User: A lone tryptophan marks the helical side of this binding site, next to a sheet and several acidic loops. The target is a DUF2262 domain-containing protein from Clostridioides mangenotii, and the design is a 73-residue minibinder.

Target: MKELNIKNYIAEMPDGDDIEIMDFDLDPISNKVVLYIVDFIKPIGQLSTSEIDKVTNSINKRLNWIKSNYEIIENGVTEGEIADLVDDWVSSAKPSEGEENTYIIEDDQKVTVPVSKDSFKKSLGLDSIAIYMDEKFEVDIADLYITCSPDYFEGHAINISISKAKEIKYRGLIG

Starting binder: RFPPYKRYRANGRRYRASVYLIPDGDNLLVRIEVADRERVYEREFRIPRGEARESQERIREEAEEYVREVEAR

Predicted complex (target, then binder):
């Protein structure tokens, strides 16, 4: 993974207090993550060279941590309470006539319940990361947003929050 | 793309508005968060777990109303 340098993005919106990076490469997890960096205490064009370096270093450290721990994070999704919601959402969709336990969800896809743990795990993809900056130009919370394909939760993402202390919290569905 | 939360300005302040569905036994806890840099305002209510899809319009209406309440503060 090539390290991020936020300096490359400041010119686009110097009066803003956030940065959005499309198609960010977080190899090997995904090469099309949307990366949000938010809550800068002042317009990003006003950051000093020292502040830019501090922010950049803090973000890269957190992204490396996420990469290193992604399997643990993803396993928490598949082993946790959110996994129990898949059948609830699918089975509330339109039944497929003549087919037991089969429902038509987004994009006319047919899904048969129960959805196996293996199928659910294979459906997961990291959609986006939101990095929250604190007043000391360090990363505070990092939020991960994981989506499913097939889209079992119909536009809702699975939200995981990672605290500054690296505590992992499974926050449910957001949408 | 799927945005993780809504972002807008009201009266010169910028807010994040998010709706969470959190497993809670036989229910889902619906949590509406409206946040700025300094504070998080939240409202919660419960729905039966199997009613998530059919409750989406009600949830949206509650979230929009709560955002307006926070904006008026």
């Amino acid at each position: 993974m090539k390290e991020l340098n936020i300096k490359n993005y400041i010119a686009e919106m110097p009066d803003g207090d956030d940065i959005e990076i499309m198609d960010f490469d977080l190899d090997p997890i995904s090469n099309k993550v949307v990366l949000y960096i938010v809550d800068f205490i002042k317009p990003i064009g006003q950051l000093s060279t020292s502040e830019i370096d501090k922010v950049t270093n803090s973000i890269n450290k957190r992204l490396n941590w996420i990469k290193s721990n992604y399997e643990i994070i993803e396993n928490g999704v598949t082993e946790g309470e959110i996994a129990d919601l898949v059948d609830d959402w699918v089975s509330s969709a339109k039944p497929s006539e003549g087919e037991e336990n089969t429902y038509i969800i987004e994009d006319d896809q047919k899904v048969t319940v129960p959805v196996s743990k293996d199928s659910f795990k294979k459906s997961l993809g990291l959609d986006s990361i939101a990095i929250y900056m604190d007043e000391k130009f360090e990363v505070d919370i990092a939020d991960l947003y994981i989506t499913c394909s097939p889209d079992y939760f119909e536009g809702h993402a699975i939200n995981i929050s990672i605290s500054k202390a690296k505590e992992i919290k499974y926050r449910g569905l957001i949408g | 793309r799927f945005p993780p939360y809504k972002r807008y300005r009201a009266n010169g302040r910028r807010y994040r508005a998010s709706v969470y569905l959190i497993p809670d036994g036989d229910n889902l806890l619906v949590r509406i968060e409206v946040a700025d840099r300094e504070r998080v305002y939240e409202r919660e209510f419960r729905i039966p777990r199997g009613e998530a899809r059919e409750s989406q319009e009600r949830i949206r209406e509650e979230a929009e109303e709560y955002v307006r309440e926070v904006e008026a503060r």

Model: All structures and binding verdicts here come from computation, not experiment. Each mutant is built on the running best and compared with it, and its mutations carry forward only if it takes that place.

User: What does P4I/R14Y/E33L do to the starting binder?

Model: Loop residue P4 rests on target Y36 and Y145. On the binder's strands, R14 has no stable partner and E33 pairs with target R171. The mutant scores below the start. I4 only grazes target I174, and L33 cannot form the salt bridge; either loss could be responsible.

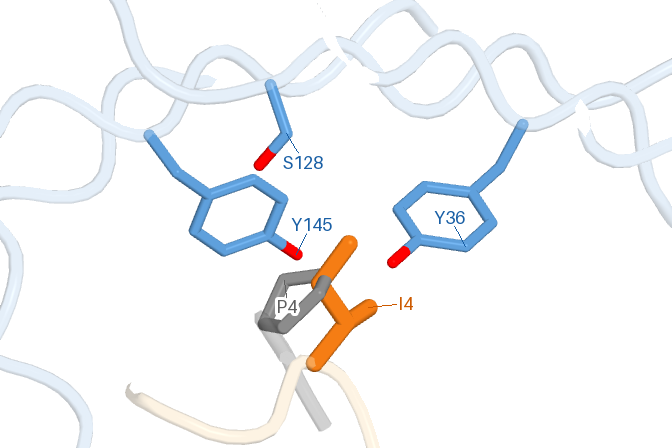
P4I is shown with target Y36, S128 and Y145, with the old side chain gray, the new one orange and target residues blue. Throughout, dashed lines are the polar contacts of just the one model drawn; the description keeps to bonds found in a majority of the models.

User: And P4V/V19I/P23Y?

Model: Besides P4, this changes the second strand, where V19 makes a backbone hydrogen bond to target G175 and P23 meets target E81. Predicted binding is weaker. I19 keeps the bond and Y23 adds target L85, but V4 trades the two tyrosines for target I174, a possible cost.

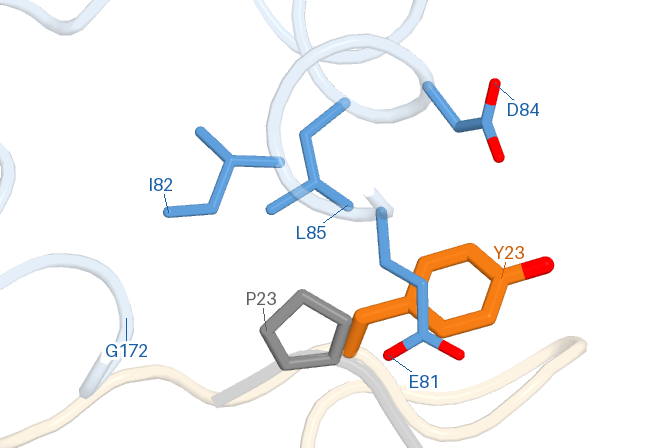
P23Y is shown with target E81, I82, D84 and L85.

User: What about Y5E/S18R?

Model: Loop residue Y5 brushes target V38, Y132 and Y145, while strand residue S18 lies against target I174. The mutant scores about level with the start. R18 reaches target Y132 and D143, but the pose shifts and binder R37 loses its salt bridge to target D17, so gains and losses may cancel.

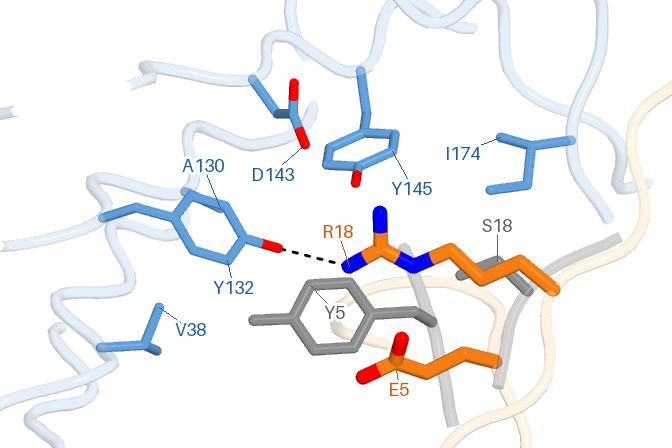
Y5E/S18R is shown with target V38, Y132, D143 and I174.

User: How does R1L/I22A/R53K fare?

Model: R1 has no lasting contact and I22 skims target R171. R53, on the binder's helix, hydrogen-bonds to target S92 and the W89 backbone and pairs with target E154. The modelled interface deteriorates. K53 retains only the salt bridge, suggesting that lysine cannot replace arginine's broad hydrogen-bonding group here.

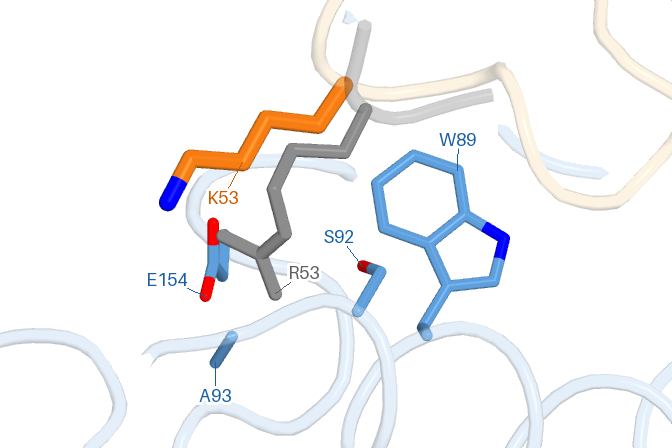
R53K is shown with target W89, S92, A93 and E154.

User: What happens with P4I/L21V?

Model: P4 sits on the target tyrosines, and strand residue L21 leans on target W89, the site's tryptophan. This mutant is predicted to bind far more weakly. I4 touches only target Y145, while V21 keeps a backbone bond to target L173 but loses W89. Valine is probably too short, though both mutations may contribute.

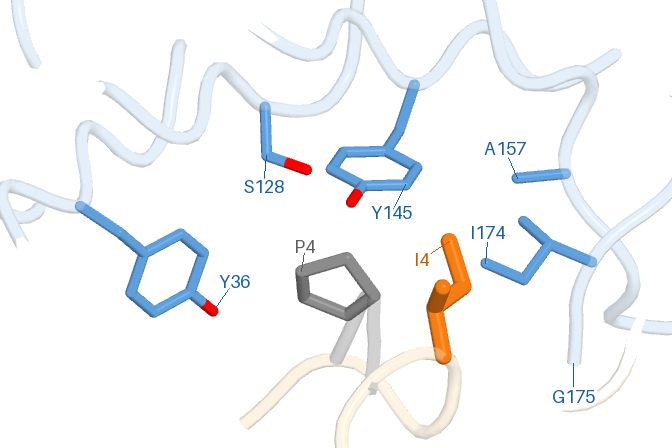
P4I is shown with target Y36, Y145, A157 and I174.

User: And I22L/R49K/A52L?

Model: I22 is marginal, loop residue R49 engages target D84, L85 and D88, and helix residue A52 meets target W89. These mutations are expected to reduce affinity. L22 reaches target G172 and L52 keeps W89, but K49 holds only D88 and the pose shifts. Lost arginine contacts or added bulk could explain it.

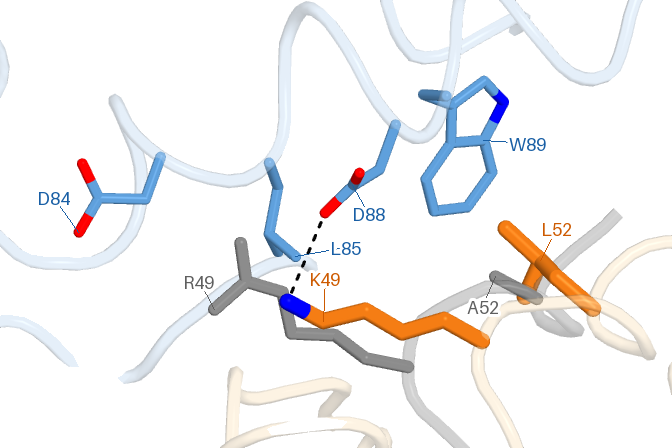
R49K/A52L is shown with target D84, L85, D88 and W89.

User: What about R1G/P4W?

Model: R1 is unengaged, and P4 covers target Y36 and Y145. The mutant scores above the start and becomes the running best. W4 spreads across target D127, Y145, T147, A157 and I174, hydrogen-bonding to D127 and S128. The G1 backbone bonds to target Y36, and binder F2 takes over both tyrosines. The broad indole likely suits this sheet, although its effect is not isolated.

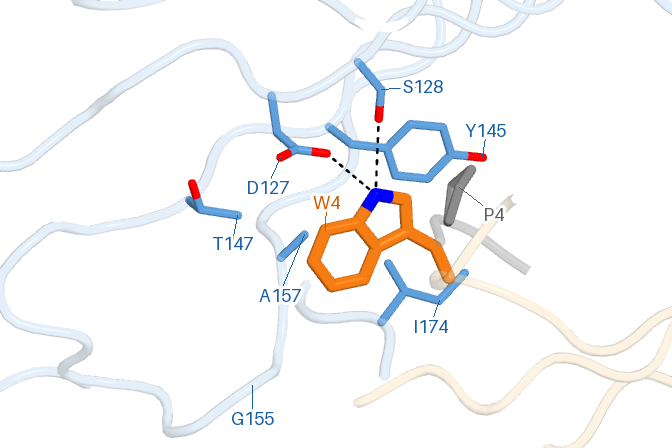
P4W is shown with target D127, S128, Y145, T147, A157 and I174.

User: How does F2L/S18Y compare?

Model: F2 now lies on target Y36, A130 and Y145, while S18 just reaches target I174. The modelled interface deteriorates. Y18 hydrogen-bonds to target Y132, but L2 leaves the tyrosines and binder W4 loses some contacts. A less well seated N-terminal loop may outweigh the new bond.

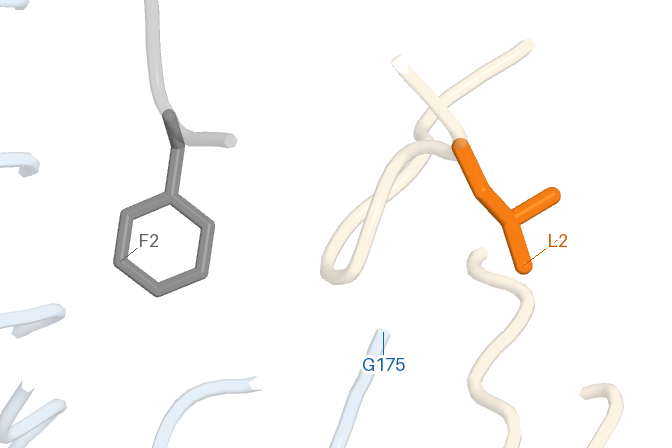
F2L is shown near target G175, with the old binder laid onto the new pose.

User: What does I22A/P23L do?

Model: I22 skims target R171, and P23 contacts target E81 and I82. Predicted affinity is essentially unchanged, so the running best stays. A22 remains marginal and L23 meets target E81 and L85, apparently exchanging one helix contact for a comparable one.

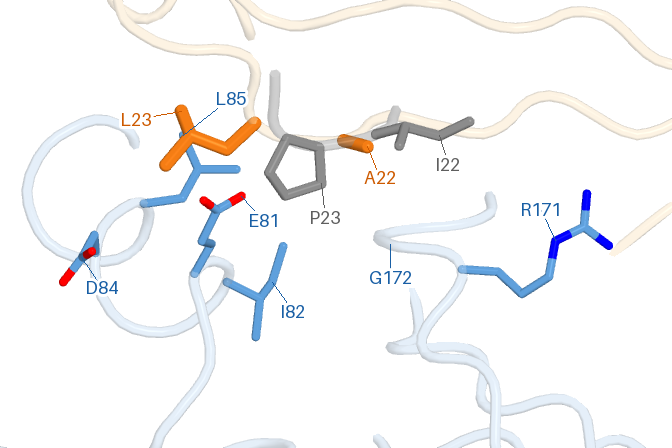
I22A/P23L is shown with target E81, I82, L85 and R171.

User: And W4D/E33M/A52I?

Model: W4 covers the target's sheet, E33 pairs with target R171, and A52 touches target W89. The mutant scores far below the running best. I52 keeps its partner, but M33 loses the salt bridge and D4 hardly reaches the sheet. A small, charged side chain is probably a poor substitute on that largely nonpolar patch.

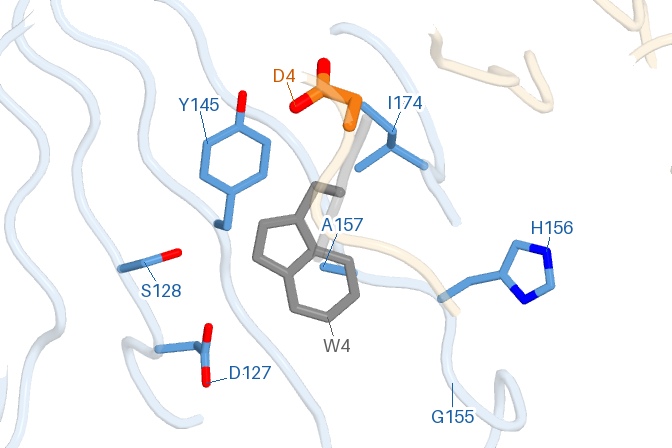
W4D is shown with target D127, Y145, A157 and I174.

User: What about W4F/R16H/R49Q?

Model: Along with W4, this replaces arginines paired with target D39 and D88, respectively. A large drop in affinity is expected. Both salt bridges vanish, F4 contacts target G175 instead of the sheet patch, and binder F2 loses target Y145. An aromatic ring alone may not suffice, but the lost charges confound that reading.

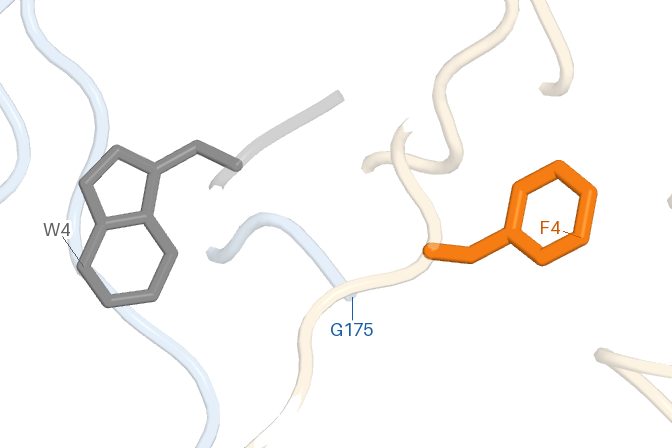
W4F is shown near target G175, with the old binder laid onto the new pose.

User: How does W4V/L21M fare?

Model: W4 spans the sheet patch and L21 rests on target W89. The mutant is predicted to bind more weakly. M21 keeps W89 and adds packing against target H156 and L173, whereas V4 reaches only target Y145 and I174. That makes the smaller side chain at position 4 the likelier cause.

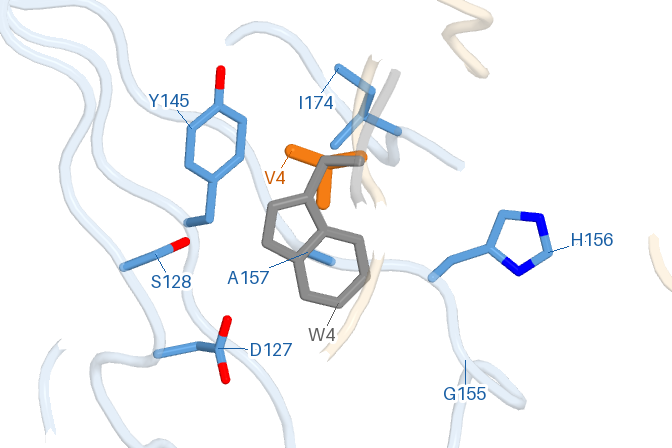
W4V is shown with target D127, S128, Y145 and I174.

User: What happens with S18A/V19T/E71L?

Model: S18 grazes target I174, V19 bonds to the backbone of target G175, and helix residue E71 has no stable target partner. The modelled interface improves, making this the running best. A18 settles against I174, T19 makes only light contact, and L71 stays unengaged. Alanine may suit its nonpolar neighbour, but the contacts do not clearly explain the gain.

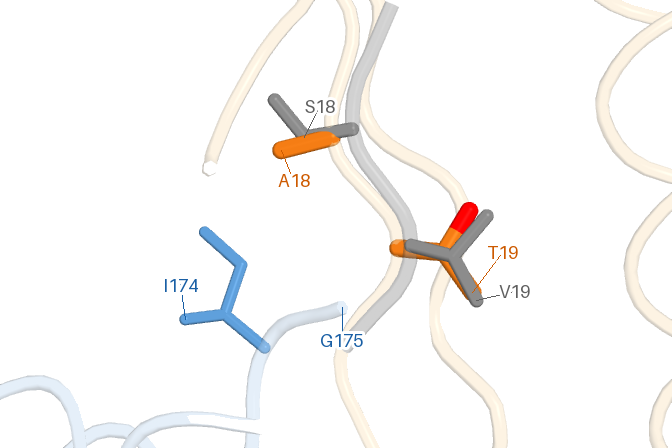
S18A/V19T is shown with target I174 and G175.

User: And F2Y/L21A?

Model: F2 rests on target Y36 and Y145, and L21 on target W89. The pair scores below the running best. Y2 merely brushes Y36, and A21 keeps its backbone bond without reaching W89. Reduced packing at either spot is a plausible cause.

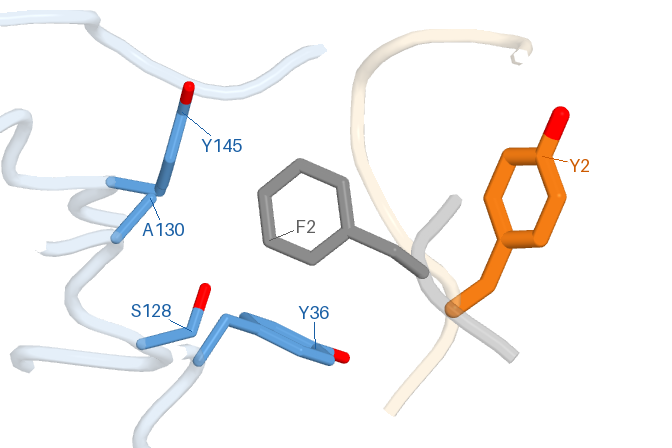
F2Y is shown with target Y36, S128, A130 and Y145.

User: What does R14N/L21D/L28K do?

Model: R14 now engages target D17 and the F40 backbone, while L21 and third-strand L28 cover target W89 and L85. The mutations are expected to reduce affinity. N14 disengages, D21 keeps target L173 but loses W89, and K28 leaves L85. Charges probably fit this hydrophobic helix face poorly, and the lost salt bridge may add to the cost.

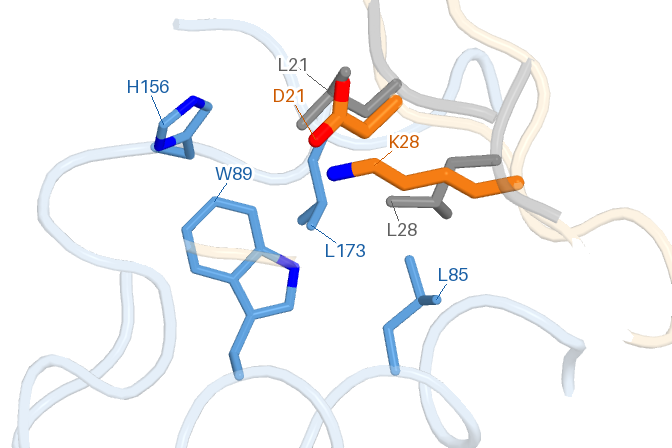
L21D/L28K is shown with target L85, W89, H156 and L173.

User: How about F2P/Y5V?

Model: F2 lies on target Y36 and Y145, and Y5 loosely borders the same sheet. This mutant is predicted to bind more tightly and becomes the running best. P2 keeps both tyrosines and adds target A130, while V5 touches only lightly. Binder W4 swaps its hydrogen bonds with target D127 and S128 for one to the G155 backbone. Proline may stiffen the loop in a useful shape, though V5 could share the credit.

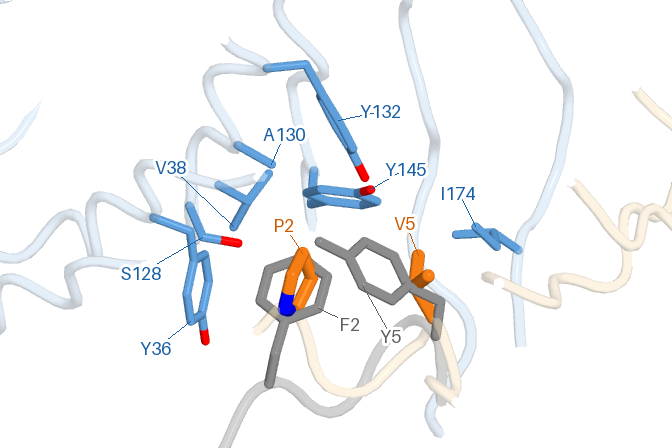
F2P/Y5V is shown with target Y36, A130, Y132 and Y145.

User: And R9M/R16T?

Model: On the binder's strands, R9 pairs with target D17, and R16 pairs with target D39 while touching Y132. The mutant scores about the same and is not carried forward. Neither replacement holds a steady contact, so these salt bridges may add little, perhaps because water competes for the charges.

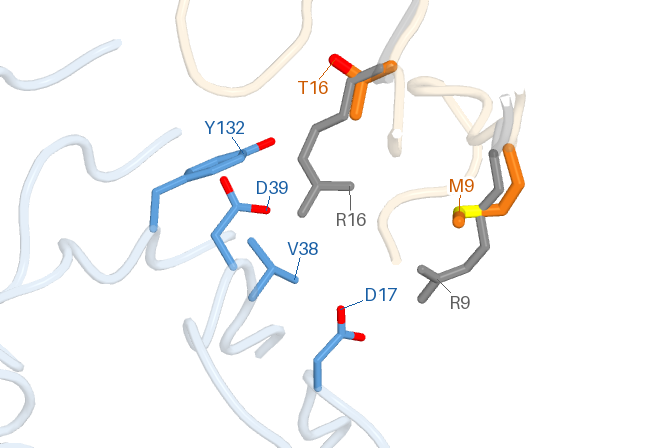
R9M/R16T is shown with target D17, V38, D39 and Y132.

User: Which design is best overall, and what does this target want?

Model: The best carries R1G/F2P/P4W/Y5V/S18A/V19T/E71L. It scores far above the start, with a confidently predicted interface.

Final binder: GPPWVKRYRANGRRYRAATYLIPDGDNLLVRIEVADRERVYEREFRIPRGEARESQERIREEAEEYVREVLAR

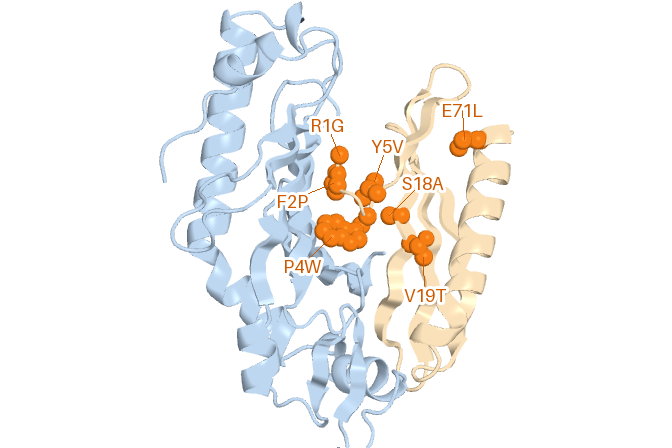
The whole final complex is shown with the target pale blue, the binder pale orange and side chains that differ from the start as orange spheres.

Model: The predictions favor a binder strand whose backbone, at positions 19 and 21, pairs with target G175 and L173, flanked by hydrophobic packing. On the target's sheet, they favor tryptophan at binder position 4, proline at 2 alongside valine at 5, and alanine at 18. On its helix, they favor leucines at binder positions 21 and 28 against target W89 and L85, with arginines at 49 and 53 reaching target D88 and E154. Binder E33 opposite target R171 also seems worth keeping, while binder positions 9, 16, 22 and 23 look more tolerant.

Because the mutations came in groups, these preferences are inferences. The predictions argue against shrinking W4, shortening or charging L21, swapping R49 or R53 for lysine, and gaining a peripheral polar bond at the expense of packing.